# Varying a nanobody against a Nocardia FCD domain-containing protein

The target is an FCD domain-containing protein from Nocardia: MTWTELHQRTDIVHTVLARAQVDPNDPGLFAGLPDLDRLFGGVDGLLRALANRWDNHLRVKVEQAEFDGKTLVEAYLELAAEQPALRALLDAHTAIGQTTRDRALAR

The starting nanobody, numbered sequentially along its chain: QVQLQESGGGLVQAGGSLRLSCAASGRTESILMVAWFRQTPGKEREFVAAIDGILGGELYADSVKGRLTISRGNAKNTVSLQMNVLKPDDTAVYYCAAYLTVDDGKYDYWGQGTQVTVSS

Every structure, gain, loss and tie described here is a computational estimate, not a measurement.

## CDR1 and CDR3 against the target's helices

How does predicted affinity respond to L32Y/T101W/Y107H in the binder? It falls. In the starting design, Leu32 rests on target Thr10, Val13, His14 and Arg53, and Thr101 on target Leu17. The binder's Tyr107 lies against target Thr10, Asp11 and His14 and hydrogen-bonds to Asp11. The variant cannot be placed reliably, so crowding by the larger rings at 32 and 101 is only a guess. The starting sequence remains the working design, the best so far and the basis for the next variant.

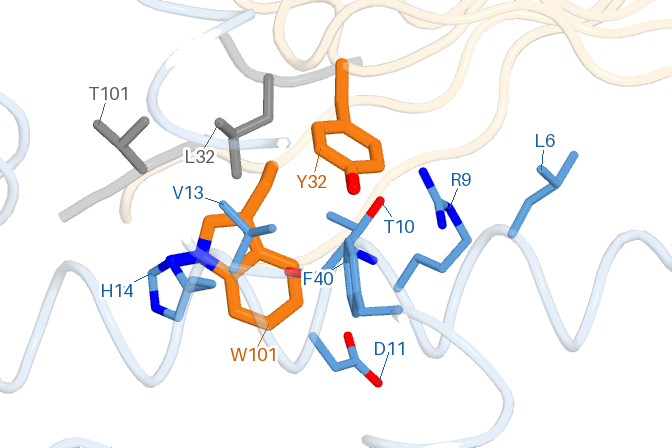
L32Y and T101W near target Thr10, Val13 and His14, with old side chains gray, new ones orange and target residues blue. In every panel, a dashed line is a polar contact in that particular model; the text follows the consensus of the predictions, so the two can differ.

What happens to binding when the binder carries Y99N/T101E/Y107R? It probably deteriorates sharply, and the changes are dropped. The binder's Tyr99 packs against target Trp3 and His7, a surface that the small, polar asparagine may cover poorly. The variant also removes the ring at 107 and puts a charge where Thr101 met the target's nonpolar Leu17. No dependable pose emerges to separate these effects.

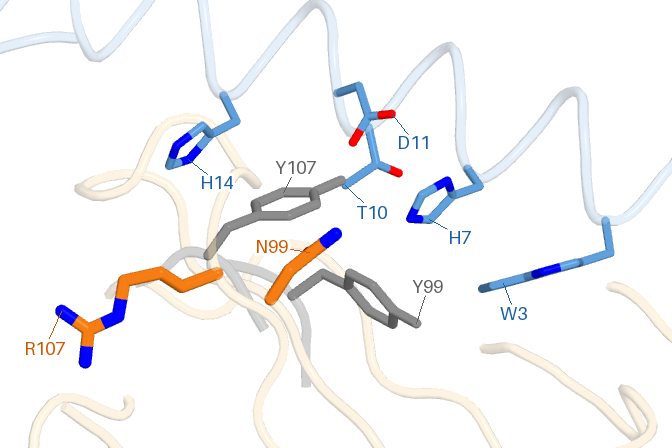
Y99N and Y107R overlaid on the earlier pose, near target Trp3, His7 and Asp11.

## CDR2 and the neighbouring loops

Is L55F/L59Q predicted to be affinity-enhancing, affinity-reducing or neutral? Strongly affinity-reducing, so it is set aside. In CDR2, Leu55 only grazes target Arg9, while Leu59 sits against target Trp3 and Leu6. A polar glutamine plausibly suits that hydrophobic patch less well, but the variant's placement is uncertain and the bulkier Phe55 could also be responsible.

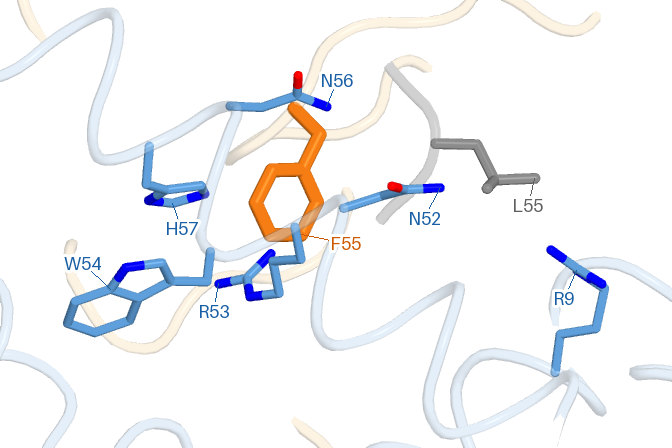
L55F overlaid on the earlier pose, near target Arg9, Arg53 and Trp54.

Would you expect G56D to make the binder stick better? No, predicted binding is much worse, and glycine stays. The binder's Gly56 has no lasting contact with the target and the variant has no reliable pose, so contacts do not explain the loss. Glycine allows backbone shapes that other residues resist, which may matter to CDR2 in this particular design.

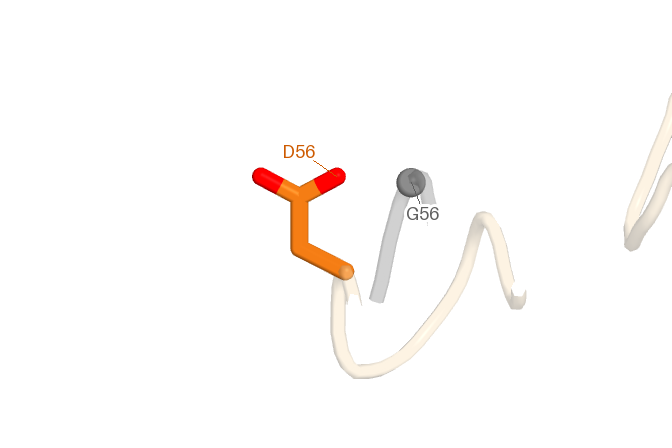
G56D, with no target residue close enough to be drawn.

Which way does predicted affinity move with L32V/I54L/Y107F? It falls steeply, and none of the changes is kept. Valine shortens the binder side chain that reached target Thr10, Val13, His14 and Arg53. Leucine reshapes the one lying on target Val13 and Ala49, and phenylalanine lacks the hydroxyl that Tyr107 could offer target Asp11. Each substitution looks mild, yet together they leave the model without a convincing pose.

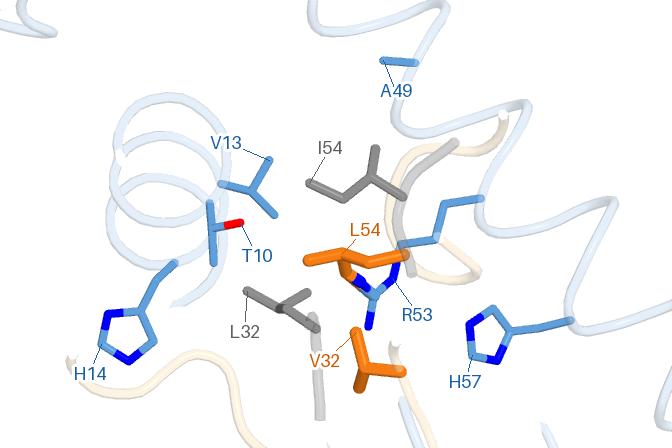
I54L and L32V near target Val13, His14, Ala49 and Arg53.

What becomes of binding with M33I/I54L/D108Y? It probably improves, and the binder shifts on the target. In CDR1, Ile33 keeps methionine's contacts with target Trp3, Leu6 and Thr10 and adds His7. The binder's Leu54 leaves target Ala49, packs on Thr10, Val13 and His14, and makes a backbone hydrogen bond to Arg53. In CDR3, where Asp108 made no steady contact, Tyr108 meets target Trp3 and hydrogen-bonds to His7.

The shift also settles the binder's Leu55 against target Val13, Phe40 and Ala49. Binder Glu29, Ile31 and Leu32 give up contacts with target Glu82, Arg53 and Val13, respectively. Better hydrophobic packing may outweigh those losses, though no single change can take the credit. Since I54L also appeared in the previous variant, a group's outcome clearly need not describe each member. This becomes the working design.

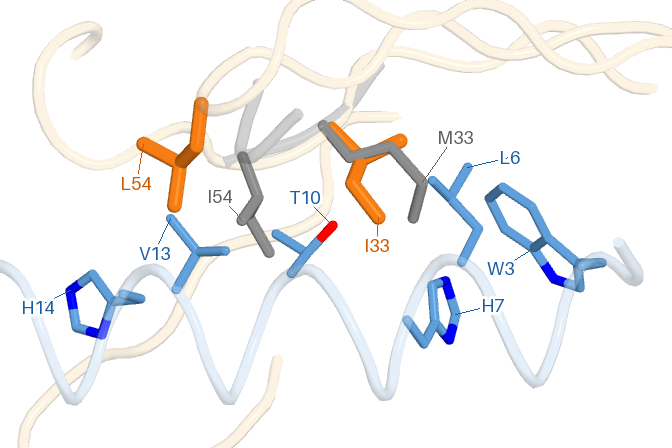
I54L and M33I near target Trp3, Leu6, Thr10 and Val13, with the old binder overlaid on the new pose.

Where does I33R/G53V/G56A belong: enhancing, reducing or neutral? It is predicted to reduce affinity greatly and is discarded. Arginine brings a long, charged side chain to the spot where the binder's Ile33 fits among target Trp3, Leu6, His7 and Thr10. The two CDR2 glycines only brush target Arg53, but replacing them could restrict the loop. Without a trustworthy pose, either explanation remains possible.

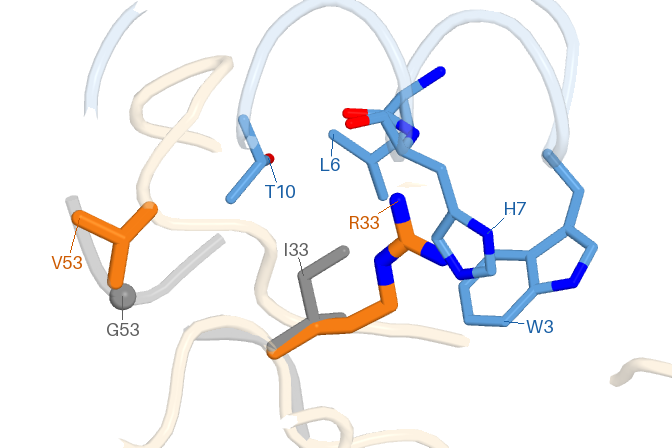
I33R and G53V overlaid on the earlier pose, with target Trp3, Leu6, His7 and Thr10.

Does G57T help the binder hold the target? Yes, it improves predicted binding. The binder's Gly57 made no steady contact, whereas Thr57 packs against target Leu6. Threonine's short, branched side chain carries a methyl group suited to a leucine neighbour, so it probably extends the hydrophobic patch. The gain belongs to this one change, which joins the working design.

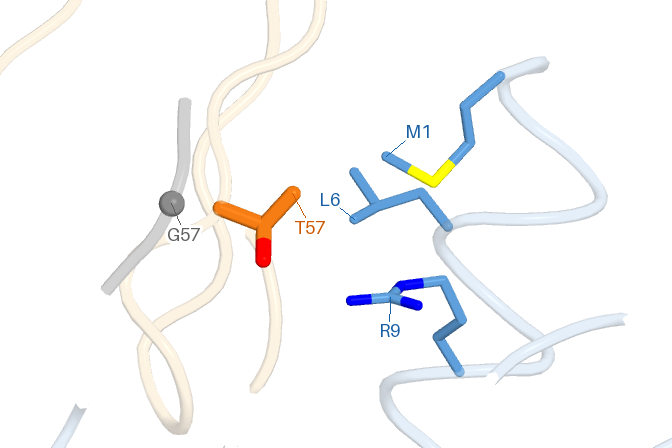
G57T near target Met1, Leu6 and Arg9.

## CDR3 and the surfaces around Asp11, His14 and Trp3

What does E29S/L100V/K106R do to predicted affinity? It holds about steady. In the current pose, binder positions 29 and 100 have no lasting target contact before or after the changes. The binder's Lys106 forms a salt bridge with target Asp11, and Arg106 does the same, suggesting that either positive side chain can serve. The working design is unchanged.

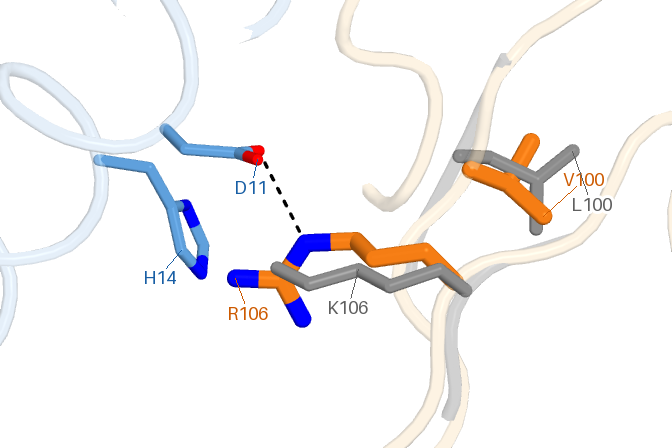
K106R and L100V with target Asp11 and His14.

How does binding fare when the binder carries T101A? It probably stays level. Thr101 in CDR3 packs on target His14, which the smaller alanine scarcely reaches. Elsewhere, the binder's Leu59 loses touch with target Met1 and Thr2. These contacts seem to contribute little, but with nothing gained, Thr101 stays.

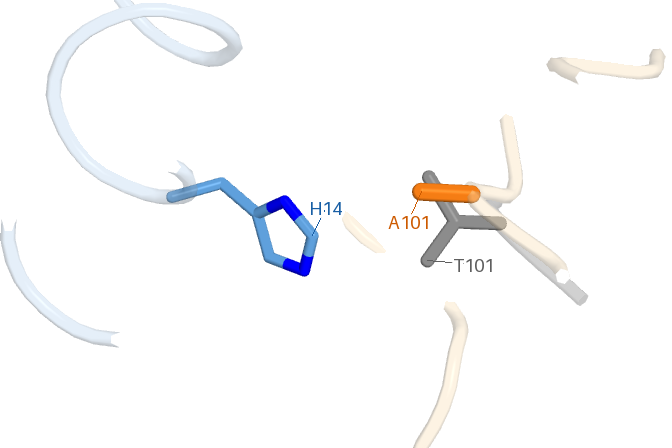
T101A beside target His14.

Would you class A35K/L59F/Y108N as raising, lowering or preserving predicted affinity? It lowers it greatly and is not adopted. The binder's Ala35 and Leu59 both lay against target Trp3, and its Tyr108 hydrogen-bonded to target His7. The variant is modelled in a different pose. Binder Lys35 pairs with target Glu63 but sits near the like-charged Arg59, Phe59 lies on target His57, Val60 and Lys61, and Asn108 just grazes target Glu63. One reading is that larger side chains no longer leave room for Trp3, and the new site is a poor substitute.

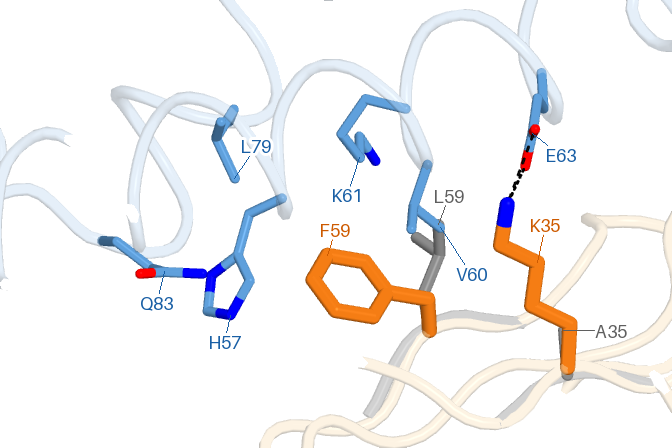
L59F and A35K near target His57, Val60, Lys61 and Glu63, with the old binder overlaid on the new pose.

Is the binder likely to stick better with G53L/Y108R? Yes, predicted binding improves. The binder's Leu53 only brushes target Arg53, as glycine did, and Arg108 gives up tyrosine's packing and hydrogen bond with target His7. Binder Tyr99 regains contact with target Trp3, while binder Phe37, Asp52 and Leu59 lose contacts with target Trp3, Leu6 and Thr2, respectively. This exchange does not readily explain the gain. Both changes enter the working design, their separate effects unknown.

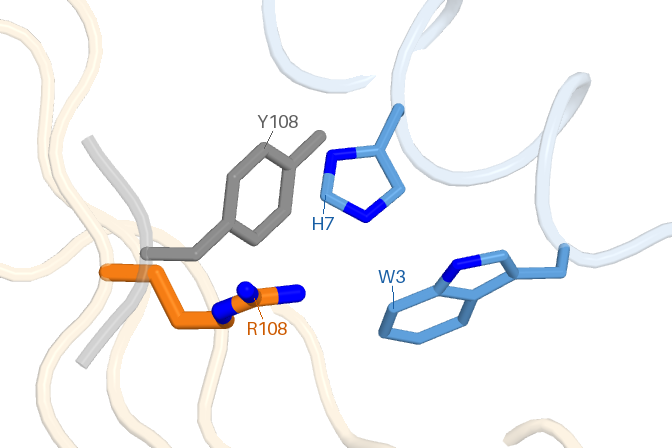
Y108R near target Trp3 and His7.

## CDR2 beside Thr10 and Arg53

What change in predicted affinity follows from D52E? Essentially none. The binder's Asp52 packs on target Thr10, and the longer glutamate keeps both that contact and the negative charge while also reaching target Leu6. The extra touch brings no evident benefit, perhaps because a charged side chain is an indifferent partner for leucine. Asp52 is retained.

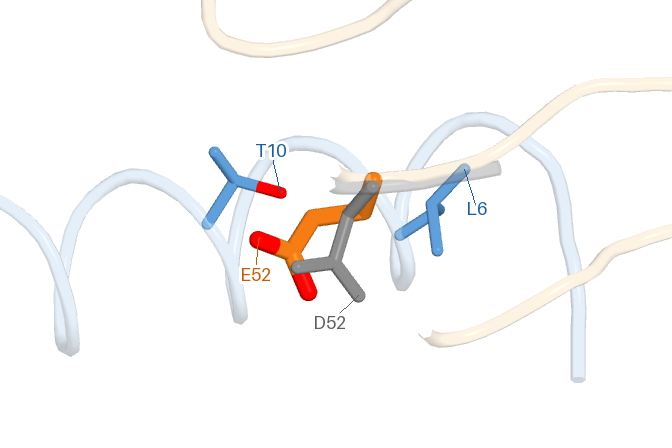
D52E near target Leu6 and Thr10.

What happens to binding if G56D is made in the present working design? It probably stays about level. Where glycine had no steady contact, the binder's Asp56 forms a salt bridge with target Arg53 and a hydrogen bond with target His57. Binder Leu59 also touches target Thr2 again. The new polar bonds may only repay the cost of taking the charge out of water or restricting the loop. Gly56 stays, but notice that the same change was very costly in the starting design: its effect depends on the surrounding sequence and pose.

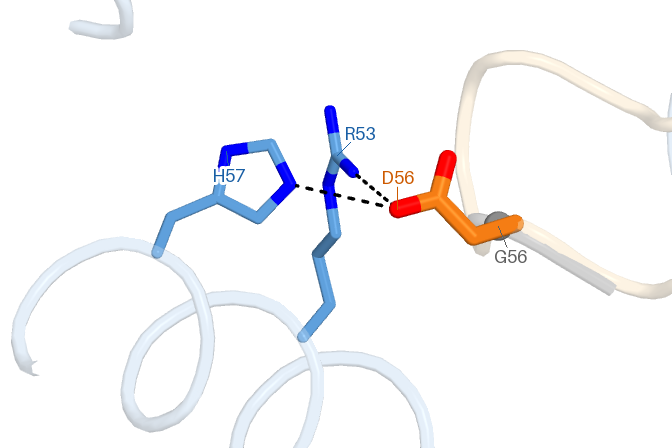
G56D near target Arg53 and His57.

## The Trp3 patch and the CDR2 contacts

Should A35S/Y99L be called affinity-enhancing, affinity-reducing or neutral? The prediction is strongly affinity-reducing, and the working design stands. The binder's Ala35 and Tyr99 both pack on target Trp3, with Tyr99 also meeting His7. Serine adds a polar hydroxyl beside the tryptophan, and leucine replaces a flat ring with a branched chain. Either could spoil the fit, though the variant yields no reliable structure to show how.

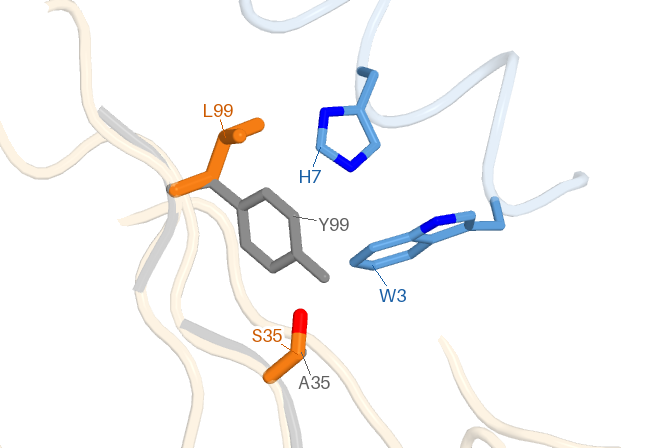
Y99L and A35S overlaid on the earlier pose, near target Trp3 and His7.

Do you think D52N/L54I makes the binder grip better? No, predicted binding is far worse, and the pair is dropped. The binder's Asn52 still packs on target Thr10 and adds a hydrogen bond to it. Its Ile54 keeps leucine's contacts with target Val13 and His14 and the backbone hydrogen bond to Arg53. The contacts therefore do not explain the loss. The missing charge or isoleucine's branching near the backbone might matter, but this variant cannot distinguish them.

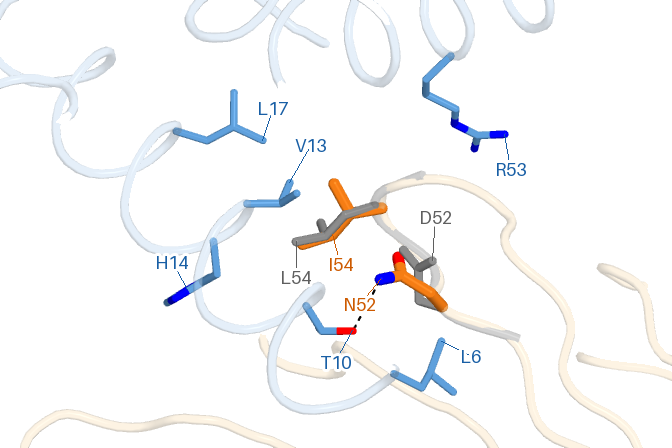
L54I and D52N near target Thr10, Val13, His14 and Arg53.

How is predicted affinity affected by L55N/L59K/Y99I? It drops sharply, so all three original residues stay. The binder's Leu55 nestles among target Val13, Phe40, Ala49 and Leu50, its Leu59 covers target Trp3 and Leu6, and its Tyr99 meets target Trp3 and His7. The variant, which cannot be placed with confidence, puts polar or charged groups on two hydrophobic patches and removes the aromatic ring. Lost packing is a likely cause, though it cannot be assigned to one position.

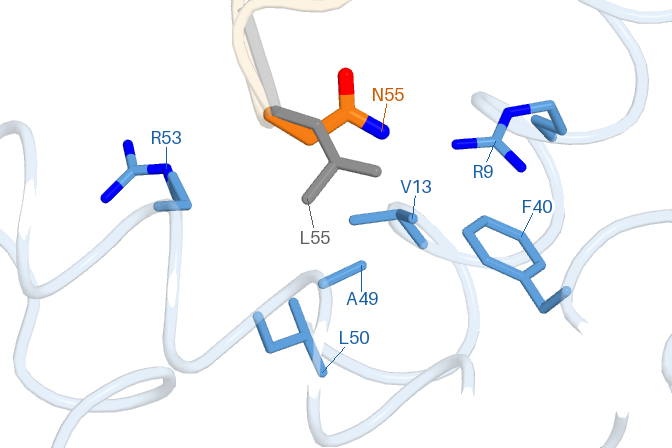
L55N overlaid on the earlier pose, near target Val13, Phe40, Ala49 and Leu50.

What happens to binding with Y99R alone? It probably deteriorates. The binder's Arg99 keeps contact with target His7 and gains a salt bridge to Asp11, but leaves Trp3. Binder Ile33 also loses target Trp3 and Leu6, and binder Leu32 loses target Thr10. New contacts from binder Leu59 to target Thr2, and from binder Val102 to target Asp11 and His14, do not make up the difference. The tyrosine ring appears to support packing that is worth more than the salt bridge, and it stays.

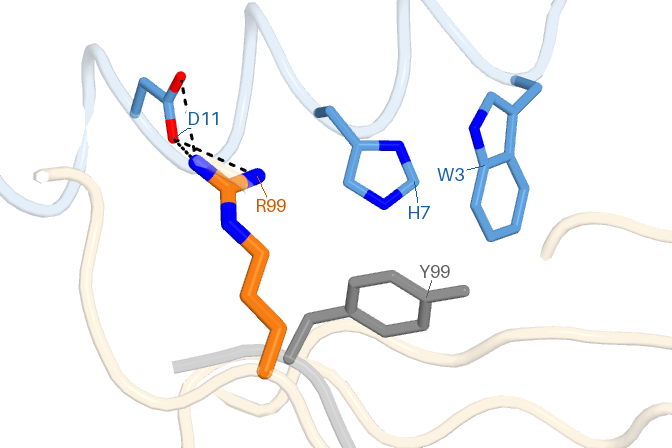
Y99R near target Trp3, His7 and Asp11.

Is the combination D52E/G56D enhancing, reducing or neutral for predicted affinity? About neutral, like each change alone in this working design. The binder's Glu52 again adds target Leu6 to its contact with Thr10. Its Asp56 hydrogen-bonds to target His57, this time without the salt bridge, and its Leu55 picks up target Arg53. More contacts again bring no clear gain, and neither change is kept.

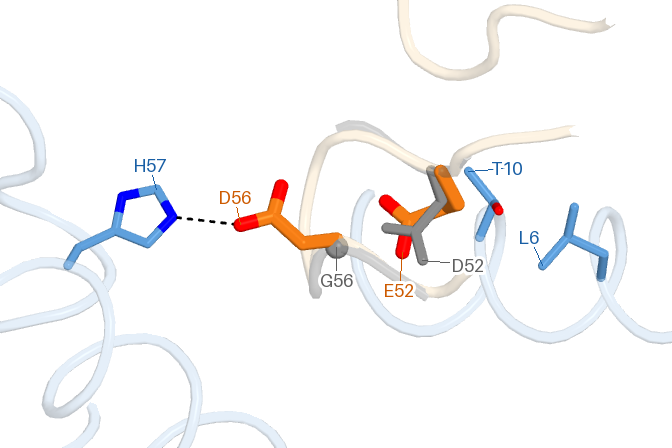
D52E and G56D near target Leu6, Thr10 and His57.

## The whole interface

The best design overall carries M33I/G53L/I54L/G57T/D108R relative to the start. It is predicted to bind far better than the starting nanobody, and its interface is modelled with confidence.

Its sequence is: QVQLQESGGGLVQAGGSLRLSCAASGRTESILIVAWFRQTPGKEREFVAAIDLLLGTELYADSVKGRLTISRGNAKNTVSLQMNVLKPDDTAVYYCAAYLTVDDGKYRYWGQGTQVTVSS

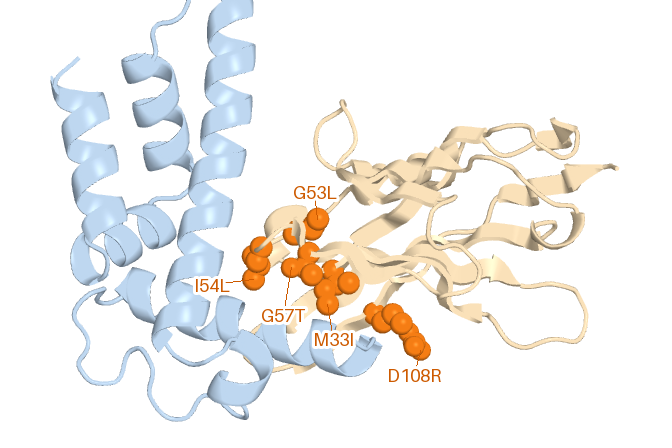
The whole final complex, with the target pale blue, the binder pale orange and side chains that differ from the start as orange spheres.

The predictions favor close, largely hydrophobic packing around target Trp3 and Leu6. The binder's Ile33, Ala35, Phe47, Ala50, Leu59 and Tyr99 surround Trp3, while Ile33, Thr57 and Leu59 cover Leu6. The clearest evidence, from single changes, supports threonine over glycine at binder position 57 and tyrosine over arginine at 99. Grouped changes suggest keeping 35 small and nonpolar, 33 and 59 aliphatic, and 99 aromatic.

They also favor leucines at binder positions 54 and 55. Leu54 lies on target Val13 and His14 with a backbone hydrogen bond to Arg53, and Leu55 fills the patch formed by target Val13, Phe40, Ala49 and Leu50. Nearby, binder Leu32 rests on target Thr10 and His14, and an acidic residue at binder position 52 meets Thr10. Lysine or arginine at binder position 106 pairs with target Asp11, while 101 tolerates alanine. Binder Leu53 and Arg108 are favored as a pair, although neither makes a firm contact.

What the predictions discourage is putting charged or polar groups in place of the hydrophobic contacts, or trading packing on Trp3 for a salt bridge. Extra polar bonds from binder position 56 bring no predicted gain, so the priority is to keep the two hydrophobic patches well covered.